The target was an immunity 8 family protein from Actinomycetes, possibly a single domain of it.

Target sequence: MRAVLRSAHSSDVDLDTYEPEDPTDDGVWVSLMVGPADGPGEESFDVLVCTPLWLRRVVTEQGPRVGRHHLIVEPLDLGVAVDFLRNQINSVEGPDWPTVGEKIARLGYWEFEDYRPRP

Starting binder sequence: SKLKSRYKNELIKKAEEVIDELIEEHPDLDYDERREAKQKLREVRNKKIEEFEEEEPENEEELLELYKKLKKEIPEERDEVMDEAVKEFEKRR

The predicted pose of the binder on its target:
């Protein structure tokens, strides 16, 4: 089973037209809809796409930050970022979807992260 | 086109907002039920996206009207799908 990125969007900006005021100091949440290449369905994986200067400012203002599910870029170009994520995601394989999903969860917040079977 | 791609992304965004709201309204769903409900709701979303992609409006005005139509339909269909899913889950318990 191989993963494929089906679509990307952001709750805050339009990925196709967004122009940061300062492309060296920005952070944007991107939602990735990922599914099996050979079947139907998709699930959500969220990535914070951000710059080193944005991170420095946030940590300075808010204190320590766990950096899981961040994609660090310089400068911020959402088209380039999504292309990078597509290449990473489309290379993921596994015996079943939960295994593939756990691998993609290394890149982004999987909506079912830490899944447990029913008791 | 860029405009059609932008509207497609806005439809996906609206659909996911509605899904999240519906799931939050049912906090008693367990993990498997939540996953199954989201899958059902996304199947509806995918049909709307397919309708949007398959249509080729003649101009930007017709494209906007298609977008508005599908955007309005997204929450209407999802309520029904969610209600049916919850009834099915209750039968299983």
């Amino acid at each position: 089973m191989r993963a494929v990125l089906r679509s990307a969007h952001s709750s805050d900006v339009d990925l196709d037209t967004y122009e940061p005021e300062d492309p060296t100091d920005d952070g944007v949440w991107v939602s990735l809809m990922v599914g099996p290449a050979d079947g139907p369905g998709e699930e959500s994986f969220d990535v914070l796409v951000c710059t080193p200067l944005w991170l420095r400012r946030v940590v300075t203002e808010q204190g320590p930050r766990v950096g899981r599910h961040h994609l660090i870029v310089e400068p911020l170009d959402l088209g380039v970022a999504v292309d990078f994520l597509r290449n990473q995601i489309n290379s993921v394989e596994g015996p079943d979807w939960p295994t593939v999903g756990e691998k993609i969860a290394r890149l982004g917040y999987w909506e079912f992260e830490d899944y447990r079977p029913r008791p | 086109s860029k405009l059609k791609s932008r509207y497609k992304n806005e439809l996906i965004k609206k659909a996911e907002e509605v899904i999240d709201e519906l799931i939050e309204e049912h906090p008693d769903l367990d993990y498997d039920e939540r996953r199954e409900a989201k899958q059902k709701l996304r199947e509806v979303r995918n049909k709307k996206i397919e309708e949007f992609e398959e249509e080729e409006p003649e101009n930007e005005e017709e494209l906007l009207e298609l977008y508005k139509k599908l955007k309005k339909e997204i929450p209407e269909e999802r309520d029904e799908v969610m209600d049916e899913a919850v009834k099915e889950f209750e039968k299983r318990r």

All structures and binding changes described here came from computational prediction, and none was measured.

## Mutant 1: Asp28His

Asp28, in the binder loop between helices 1 and 2, had no persistent contact with the target. With histidine in its place, predicted binding was essentially unchanged. His28 made no lasting contact either, which probably explains why losing the negative charge mattered so little. The starting design remained the incumbent, the best design so far.

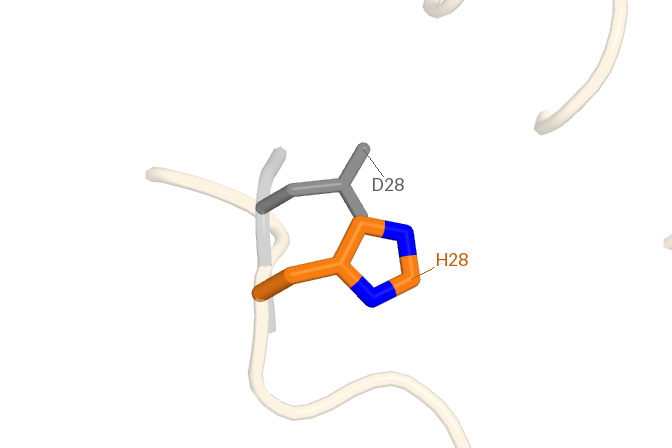
Asp28His, with the old side chain in gray and the new one in orange; target residues, blue in these close-ups, are too distant to appear here. Dashes in these pictures mark polar contacts in a single prediction; some don't hold up in repeat predictions, and the text doesn't count them.

## Mutant 2: Arg45Lys

Arg45, on binder helix 2, formed a salt bridge with Glu42 in a target loop. The lysine mutant came out ahead in the prediction and became the incumbent. Lys45 kept the salt bridge, and the neighboring binder Asn46 gained a hydrogen bond to the same glutamate. The smaller charged group may have let both residues engage it, although binder Glu16 now also lay near that like charge.

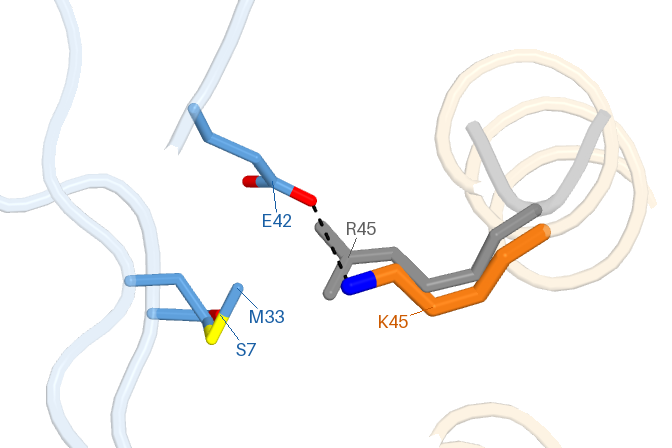
Arg45Lys with target Ser7, Met33 and Glu42.

## Mutant 3: Pro57Ala

Binder Pro57 lay in the loop after helix 2 and did not engage the target. Changing it to alanine made no appreciable difference to predicted binding, and the mutation was not kept. Ala57 also stayed clear of the target. Elsewhere, binder Arg35 came to rest against target Tyr115, with no evident benefit.

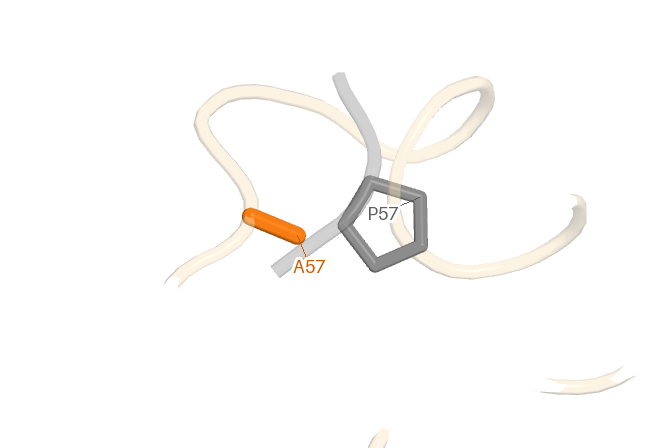
Pro57Ala, with no target residue near enough to be drawn.

## Mutant 4: Asp28His

The histidine substitution at binder Asp28, a loop residue without stable target contacts, was repeated on the design carrying Lys45. The mutant was level with the incumbent in the prediction and was set aside. His28 again found no partner, consistent with this side chain contributing little to the interface.

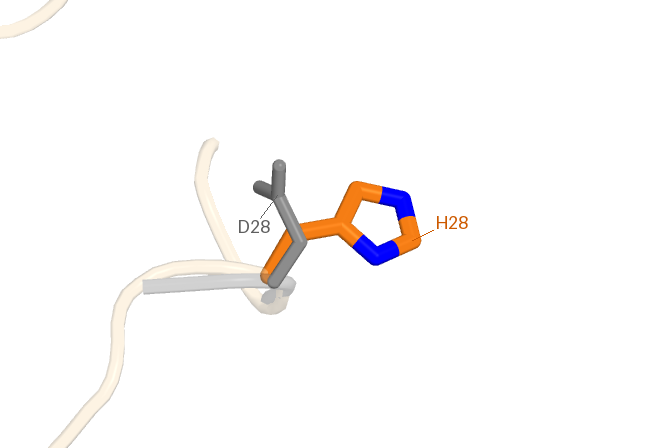
Asp28His in the Lys45 background, with no target residue within drawing range.

## Mutant 5: Arg42Lys

Arg42, on binder helix 2, lay against Met33 on a target strand and formed a salt bridge with target Glu111. The lysine mutant was predicted to bind much worse and was discarded.

Lys42 preserved both interactions, and it added packing against target Glu42 and a hydrogen bond to that residue's backbone. Binder Gln39 also bonded to this backbone, while binder Glu16 was no longer near the like charge. These contacts did not explain the loss. Arginine's longer reach and flat guanidinium group may have served Met33 and Glu111 together in a way that an amine could not.

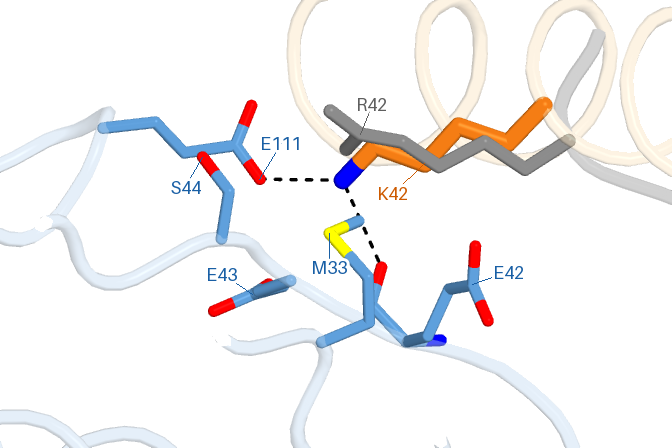
Arg42Lys with target Met33, Glu42, Glu43, Ser44 and Glu111.

## Mutant 6: Arg42His

Binder Arg42, spanning target Met33 and Glu111, was next changed to histidine. Predicted binding was far weaker, and arginine was retained. The model could not place this mutant reliably on the target, so no new contacts could be assigned. Histidine is short and mostly neutral, and together with the lysine result this suggested that the site needed arginine's shape as well as its charge.

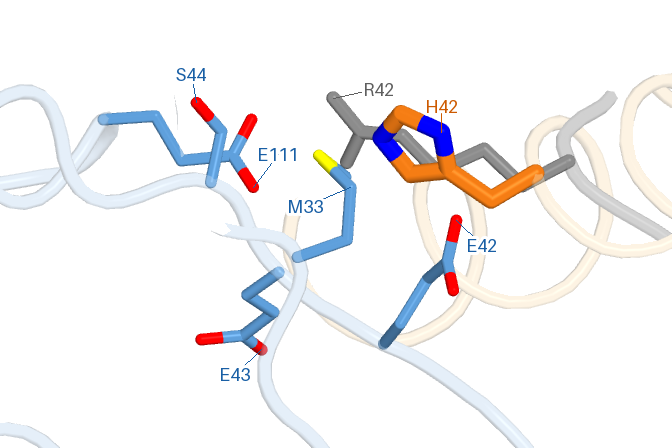
Arg42His with target Met33, Glu42, Glu43, Ser44 and Glu111.

## Mutant 7: Asn9Ser

On binder helix 1, Asn9 was hydrogen-bonded to Asp14 in a target loop. Serine at this position gave stronger predicted binding, and the mutation was carried forward with Lys45. Ser9 maintained the hydrogen bond and also packed against Asp14. A short hydroxyl side chain may have allowed the helix to sit closer to the loop while still satisfying the carboxylate.

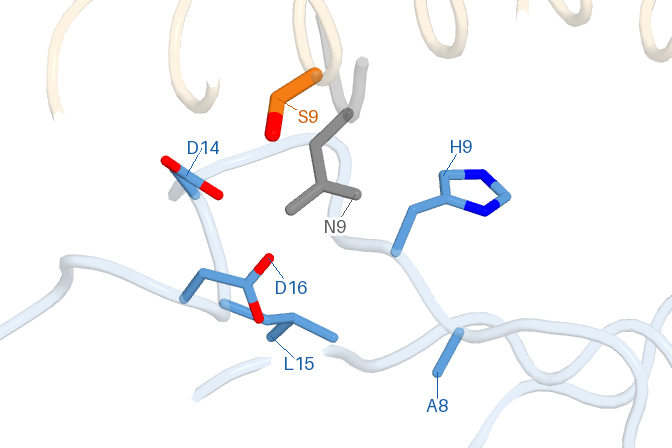
Asn9Ser with target Ala8, His9, Asp14, Leu15 and Asp16.

## Mutant 8: Glu16Met

Glu16, on binder helix 1, sat near the similarly charged target Glu42. Its replacement by methionine came out far behind in the prediction and was dropped. Met16 removed the like-charge pairing and packed against target Met33, both of which would ordinarily seem favorable. The interface contacts therefore did not account for the result, and the glutamate may have had a role that they did not reveal.

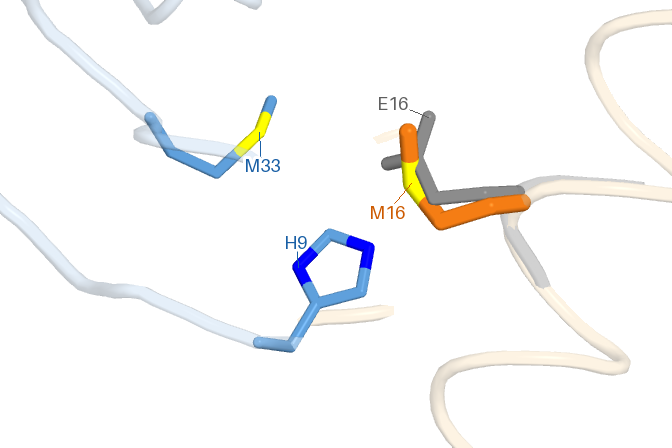
Glu16Met with target His9 and Met33.

## Mutant 9: Arg35Gln

Arg35, on binder helix 2, formed a salt bridge with target Glu43 and rested against target Phe112. With glutamine there, the binder was predicted to bind much worse, so the incumbent stood.

Gln35 still touched Phe112, but the salt bridge was gone, the likeliest cause of the decline. Binder Ser9, Arg34 and Gln39 also lost their packing against target Asp14, Phe112 and Gly41, respectively. New contacts from binder Glu16 to target Met33 and from binder Asp32 to target Arg118 did not compensate.

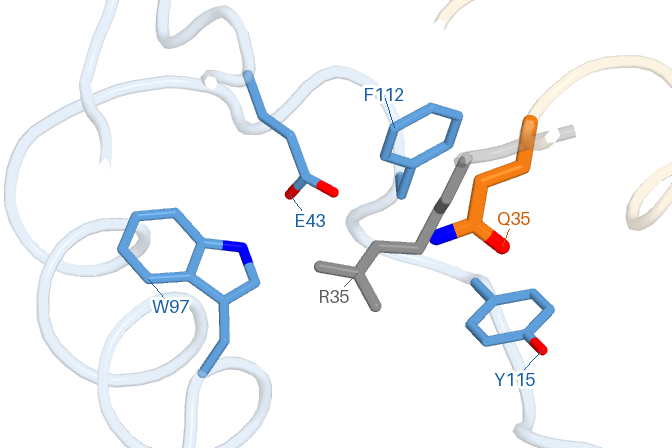
Arg35Gln with target Glu43, Trp97, Phe112 and Tyr115.

## Mutant 10: Lys2Ala

Lys2, at the start of binder helix 1, leaned against target Thr17. Shortening it to alanine weakened predicted binding, and the mutation was rejected. Ala2 had no stable target contact, suggesting that lysine's length helped secure this end of the helix. Binder Ser9, Arg34 and Gln39 lost the same packing as in the preceding mutant. Binder Glu16 gained contact with target Met33, and binder Tyr31 gained a hydrogen bond to the backbone of target Phe112.

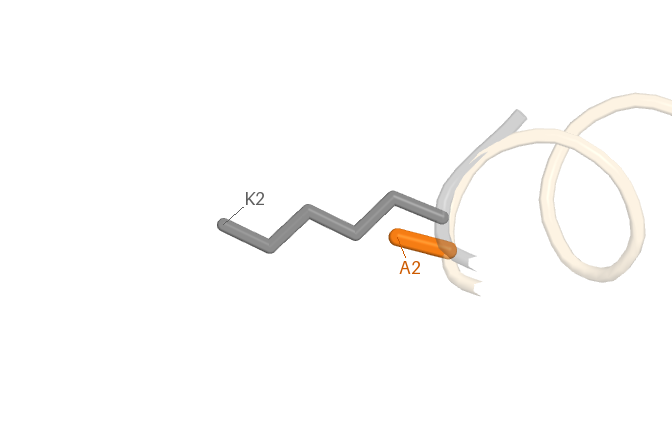
Lys2Ala, with the old binder superposed on the new pose and no target residue close enough to show.

## Mutant 11: Arg35Tyr

Binder Arg35, the partner of target Glu43 and Phe112, was replaced by tyrosine. This mutant came out behind in the prediction and was not adopted.

Tyr35 packed against Phe112 but could form no salt bridge, and the binder shifted on the target. Binder Lys13 and Glu16 met target His9, Lys13 bonded to the backbone of target Ser10, and the packing by binder Ser9, Arg34 and Gln39 was again lost. Both replacements at position 35 thus pointed to a need for positive charge opposite Glu43. Tyrosine's smaller penalty might reflect a better fit than glutamine's against the aromatic ring.

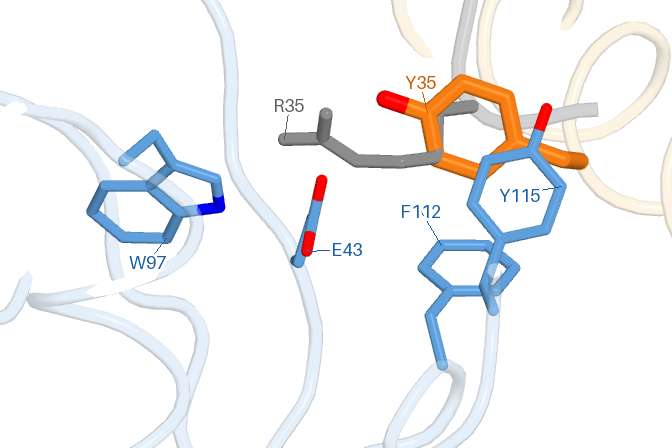
Arg35Tyr with target Glu43, Trp97, Phe112 and Tyr115.

## Mutant 12: Asn46His

Asn46, on binder helix 2, donated a hydrogen bond to target Glu42. The histidine mutant was predicted to bind worse, and asparagine stayed. His46 made no lasting contact, perhaps because its bulkier ring could not present a donor where the amide had. The contacts of binder Lys13, Glu16, Ser9, Arg34 and Gln39 changed as they had with Arg35Tyr, so that rearrangement was not specific to either mutation.

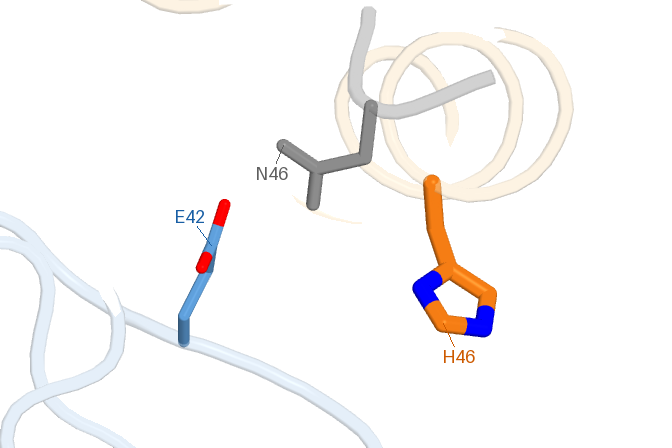
Asn46His with target Glu42.

## Mutant 13: Lys38Arg

Lys38, on binder helix 2, made a salt bridge with target Glu111 and lay against target Phe112. Although the change to arginine conserved the charge, predicted binding was much weaker, and the incumbent was kept.

Arg38 retained both interactions. Binder Glu16 gained contact with target His9 and Met33, while binder Ser9, Arg34 and Gln39 once more lost their packing. The contacts offered no clear reason for so large a loss. One possibility was crowding by the larger group around Glu111, which also paired with binder Arg42.

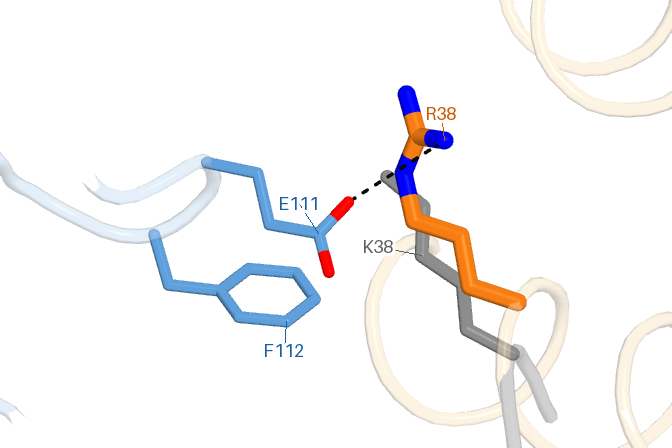
Lys38Arg with target Glu111 and Phe112.

## Mutant 14: Leu22Phe

Leu22, late in binder helix 1, made no sustained contact with the target. The phenylalanine mutant came out ahead in the prediction and became the incumbent, joining Phe22 to Ser9 and Lys45. Phe22 did not engage the target either, and the only interface change was that binder Arg34 left target Phe112. The contacts did not explain the gain, which may have arisen indirectly from packing within the binder.

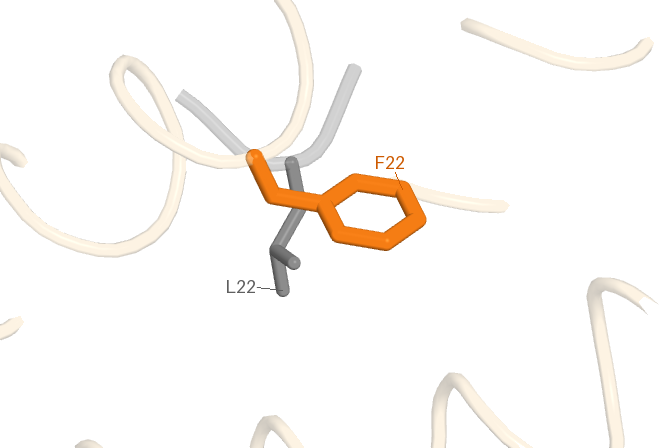
Leu22Phe, with no target residue near enough to appear.

## Mutant 15: Gln39Asn

Gln39, on binder helix 2, only grazed target Gly41. Shortening it to asparagine left predicted binding about the same, and glutamine was retained. Asn39 brushed target Gly41 and Glu42. Neither amide engaged this loop firmly, which probably made the difference in length unimportant.

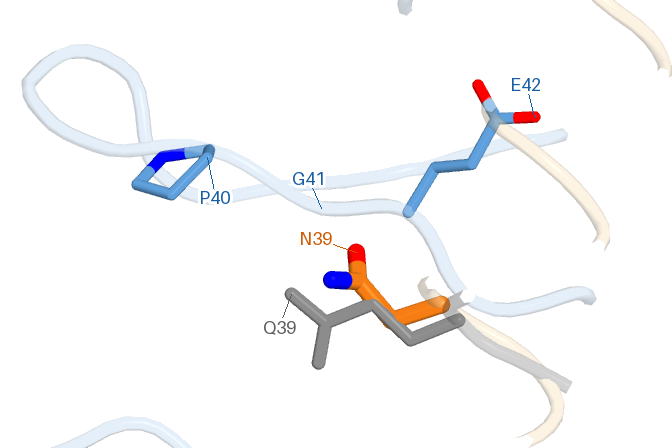
Gln39Asn with target Pro40, Gly41 and Glu42.

## Mutant 16: Glu61Lys

Glu61, on binder helix 3, lay outside the interface. Reversing its charge with lysine put the mutant neither ahead nor behind in the prediction, and the incumbent was unchanged. Lys61 also had no regular target partner, suggesting that added positive charge was of little use away from the target's acidic residues.

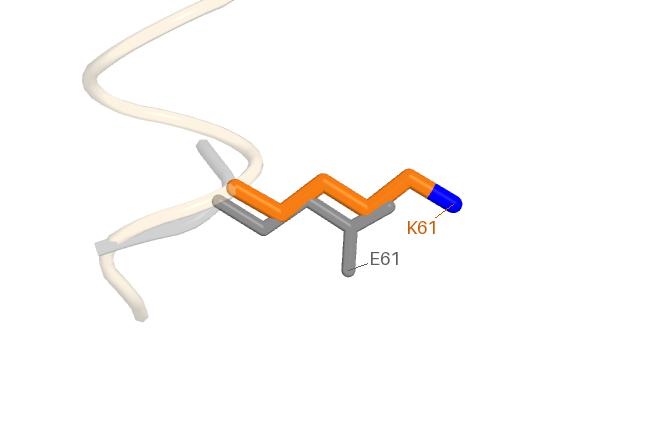
Glu61Lys, with no target residue close enough to be drawn.

## Mutant 17: Arg34Ala

Arg34, near the start of binder helix 2, no longer had a stable target contact in the incumbent. The alanine mutant was predicted to bind better, and the mutation was carried forward.

Ala34 packed against target Tyr115, and the preceding binder loop also engaged the target. Binder Pro27 lay against target Arg118, with a hydrogen bond between their backbones, and the backbone of binder Leu29 bonded to Tyr115. Removing a long, charged side chain probably made room for the target's C-terminal segment to settle against the binder.

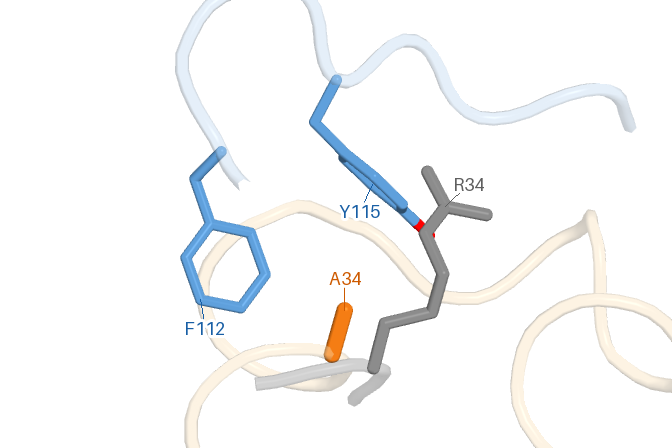
Arg34Ala with target Phe112 and Tyr115.

## Mutant 18: Glu16Ala

Binder Glu16, still near the like charge of target Glu42, was changed to alanine. The mutant fell far behind in the prediction and was discarded.

Ala16 had no persistent target contact. Binder Tyr31 lost its packing against target Tyr115, while binder Ser9 recovered a hydrogen bond to target Asp14 and binder Arg35 packed against target Glu43. Since both a small and a large nonpolar residue had fared poorly in the prediction, the carboxylate itself seemed to matter. It might have organized nearby basic side chains of the binder, though the interface contacts could not establish this.

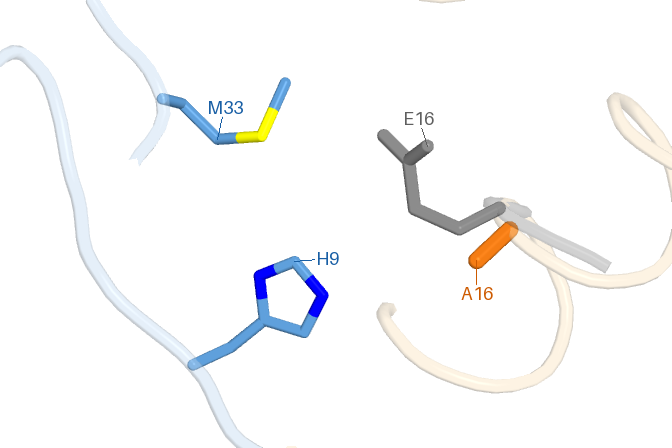
Glu16Ala with target His9 and Met33.

## Mutant 19: Asp30Thr

Asp30, in the loop just before binder helix 2, made only glancing contact with target Tyr115 and Pro117. Threonine had little effect on predicted binding and was not kept. Thr30 skimmed the same residues. The salt bridge from Asp30 to target Arg118 in the starting design was already absent from the incumbent, so there was probably little to lose with the charge.

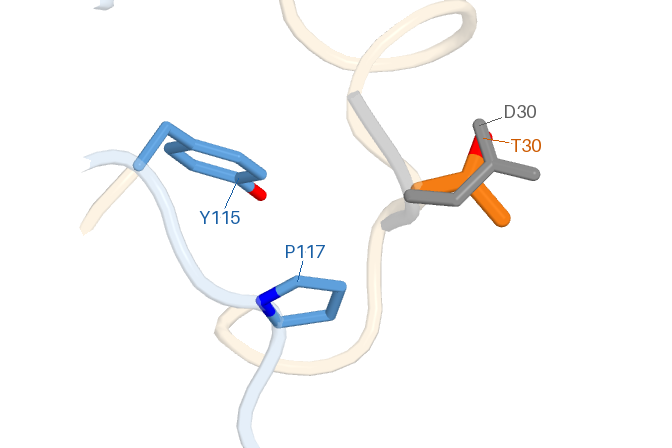
Asp30Thr with target Tyr115 and Pro117.

## Final design and target preferences

The best design overall was mutant 17, which combined Asn9Ser, Leu22Phe, Arg34Ala and Arg45Lys. It was predicted to bind far better than the starting design, and its interface was modelled with confidence.

Final binder sequence: SKLKSRYKSELIKKAEEVIDEFIEEHPDLDYDEAREAKQKLREVKNKKIEEFEEEEPENEEELLELYKKLKKEIPEERDEVMDEAVKEFEKRR

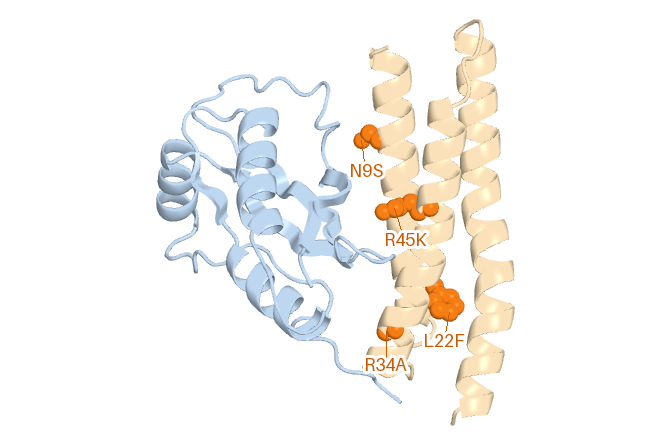
The final complex, with the target in pale blue, the binder in pale orange and the side chains that differ from the start as orange spheres.

The predictions favored a binder whose helix 2 presented specific basic side chains to the target's glutamates. Binder Arg35 paired with target Glu43, binder Lys38 and Arg42 with target Glu111, and binder Lys45 with target Glu42, assisted by the amide of binder Asn46. Positions 35 and 38 also packed against target Phe112, and position 42 against target Met33. Charge alone was insufficient, since arginine was preferred at 42 but lysine at 38 and 45.

On binder helix 1, the predictions favored a small hydroxyl at position 9 beside target Asp14, a long side chain at 2 to reach target Thr17, and glutamate at 16 despite the nearby like charge. Binder Ser5, Arg6, Ile12 and Lys13 also engaged the target's N-terminal region but were not varied. At the other end of the interface, a small residue at binder position 34 suited target Tyr115, alongside binder Tyr31 and the loop's backbone hydrogen bonds. Phenylalanine was preferred at binder position 22 without touching the target.

The substitutions tried at binder positions 28, 30, 39, 57 and 61 made little difference. The predictions argued against neutralizing binder Arg35 or Glu16, exchanging lysine and arginine at 38 or 42, placing histidine at 42 or 46, truncating Lys2, or keeping a bulky arginine at 34.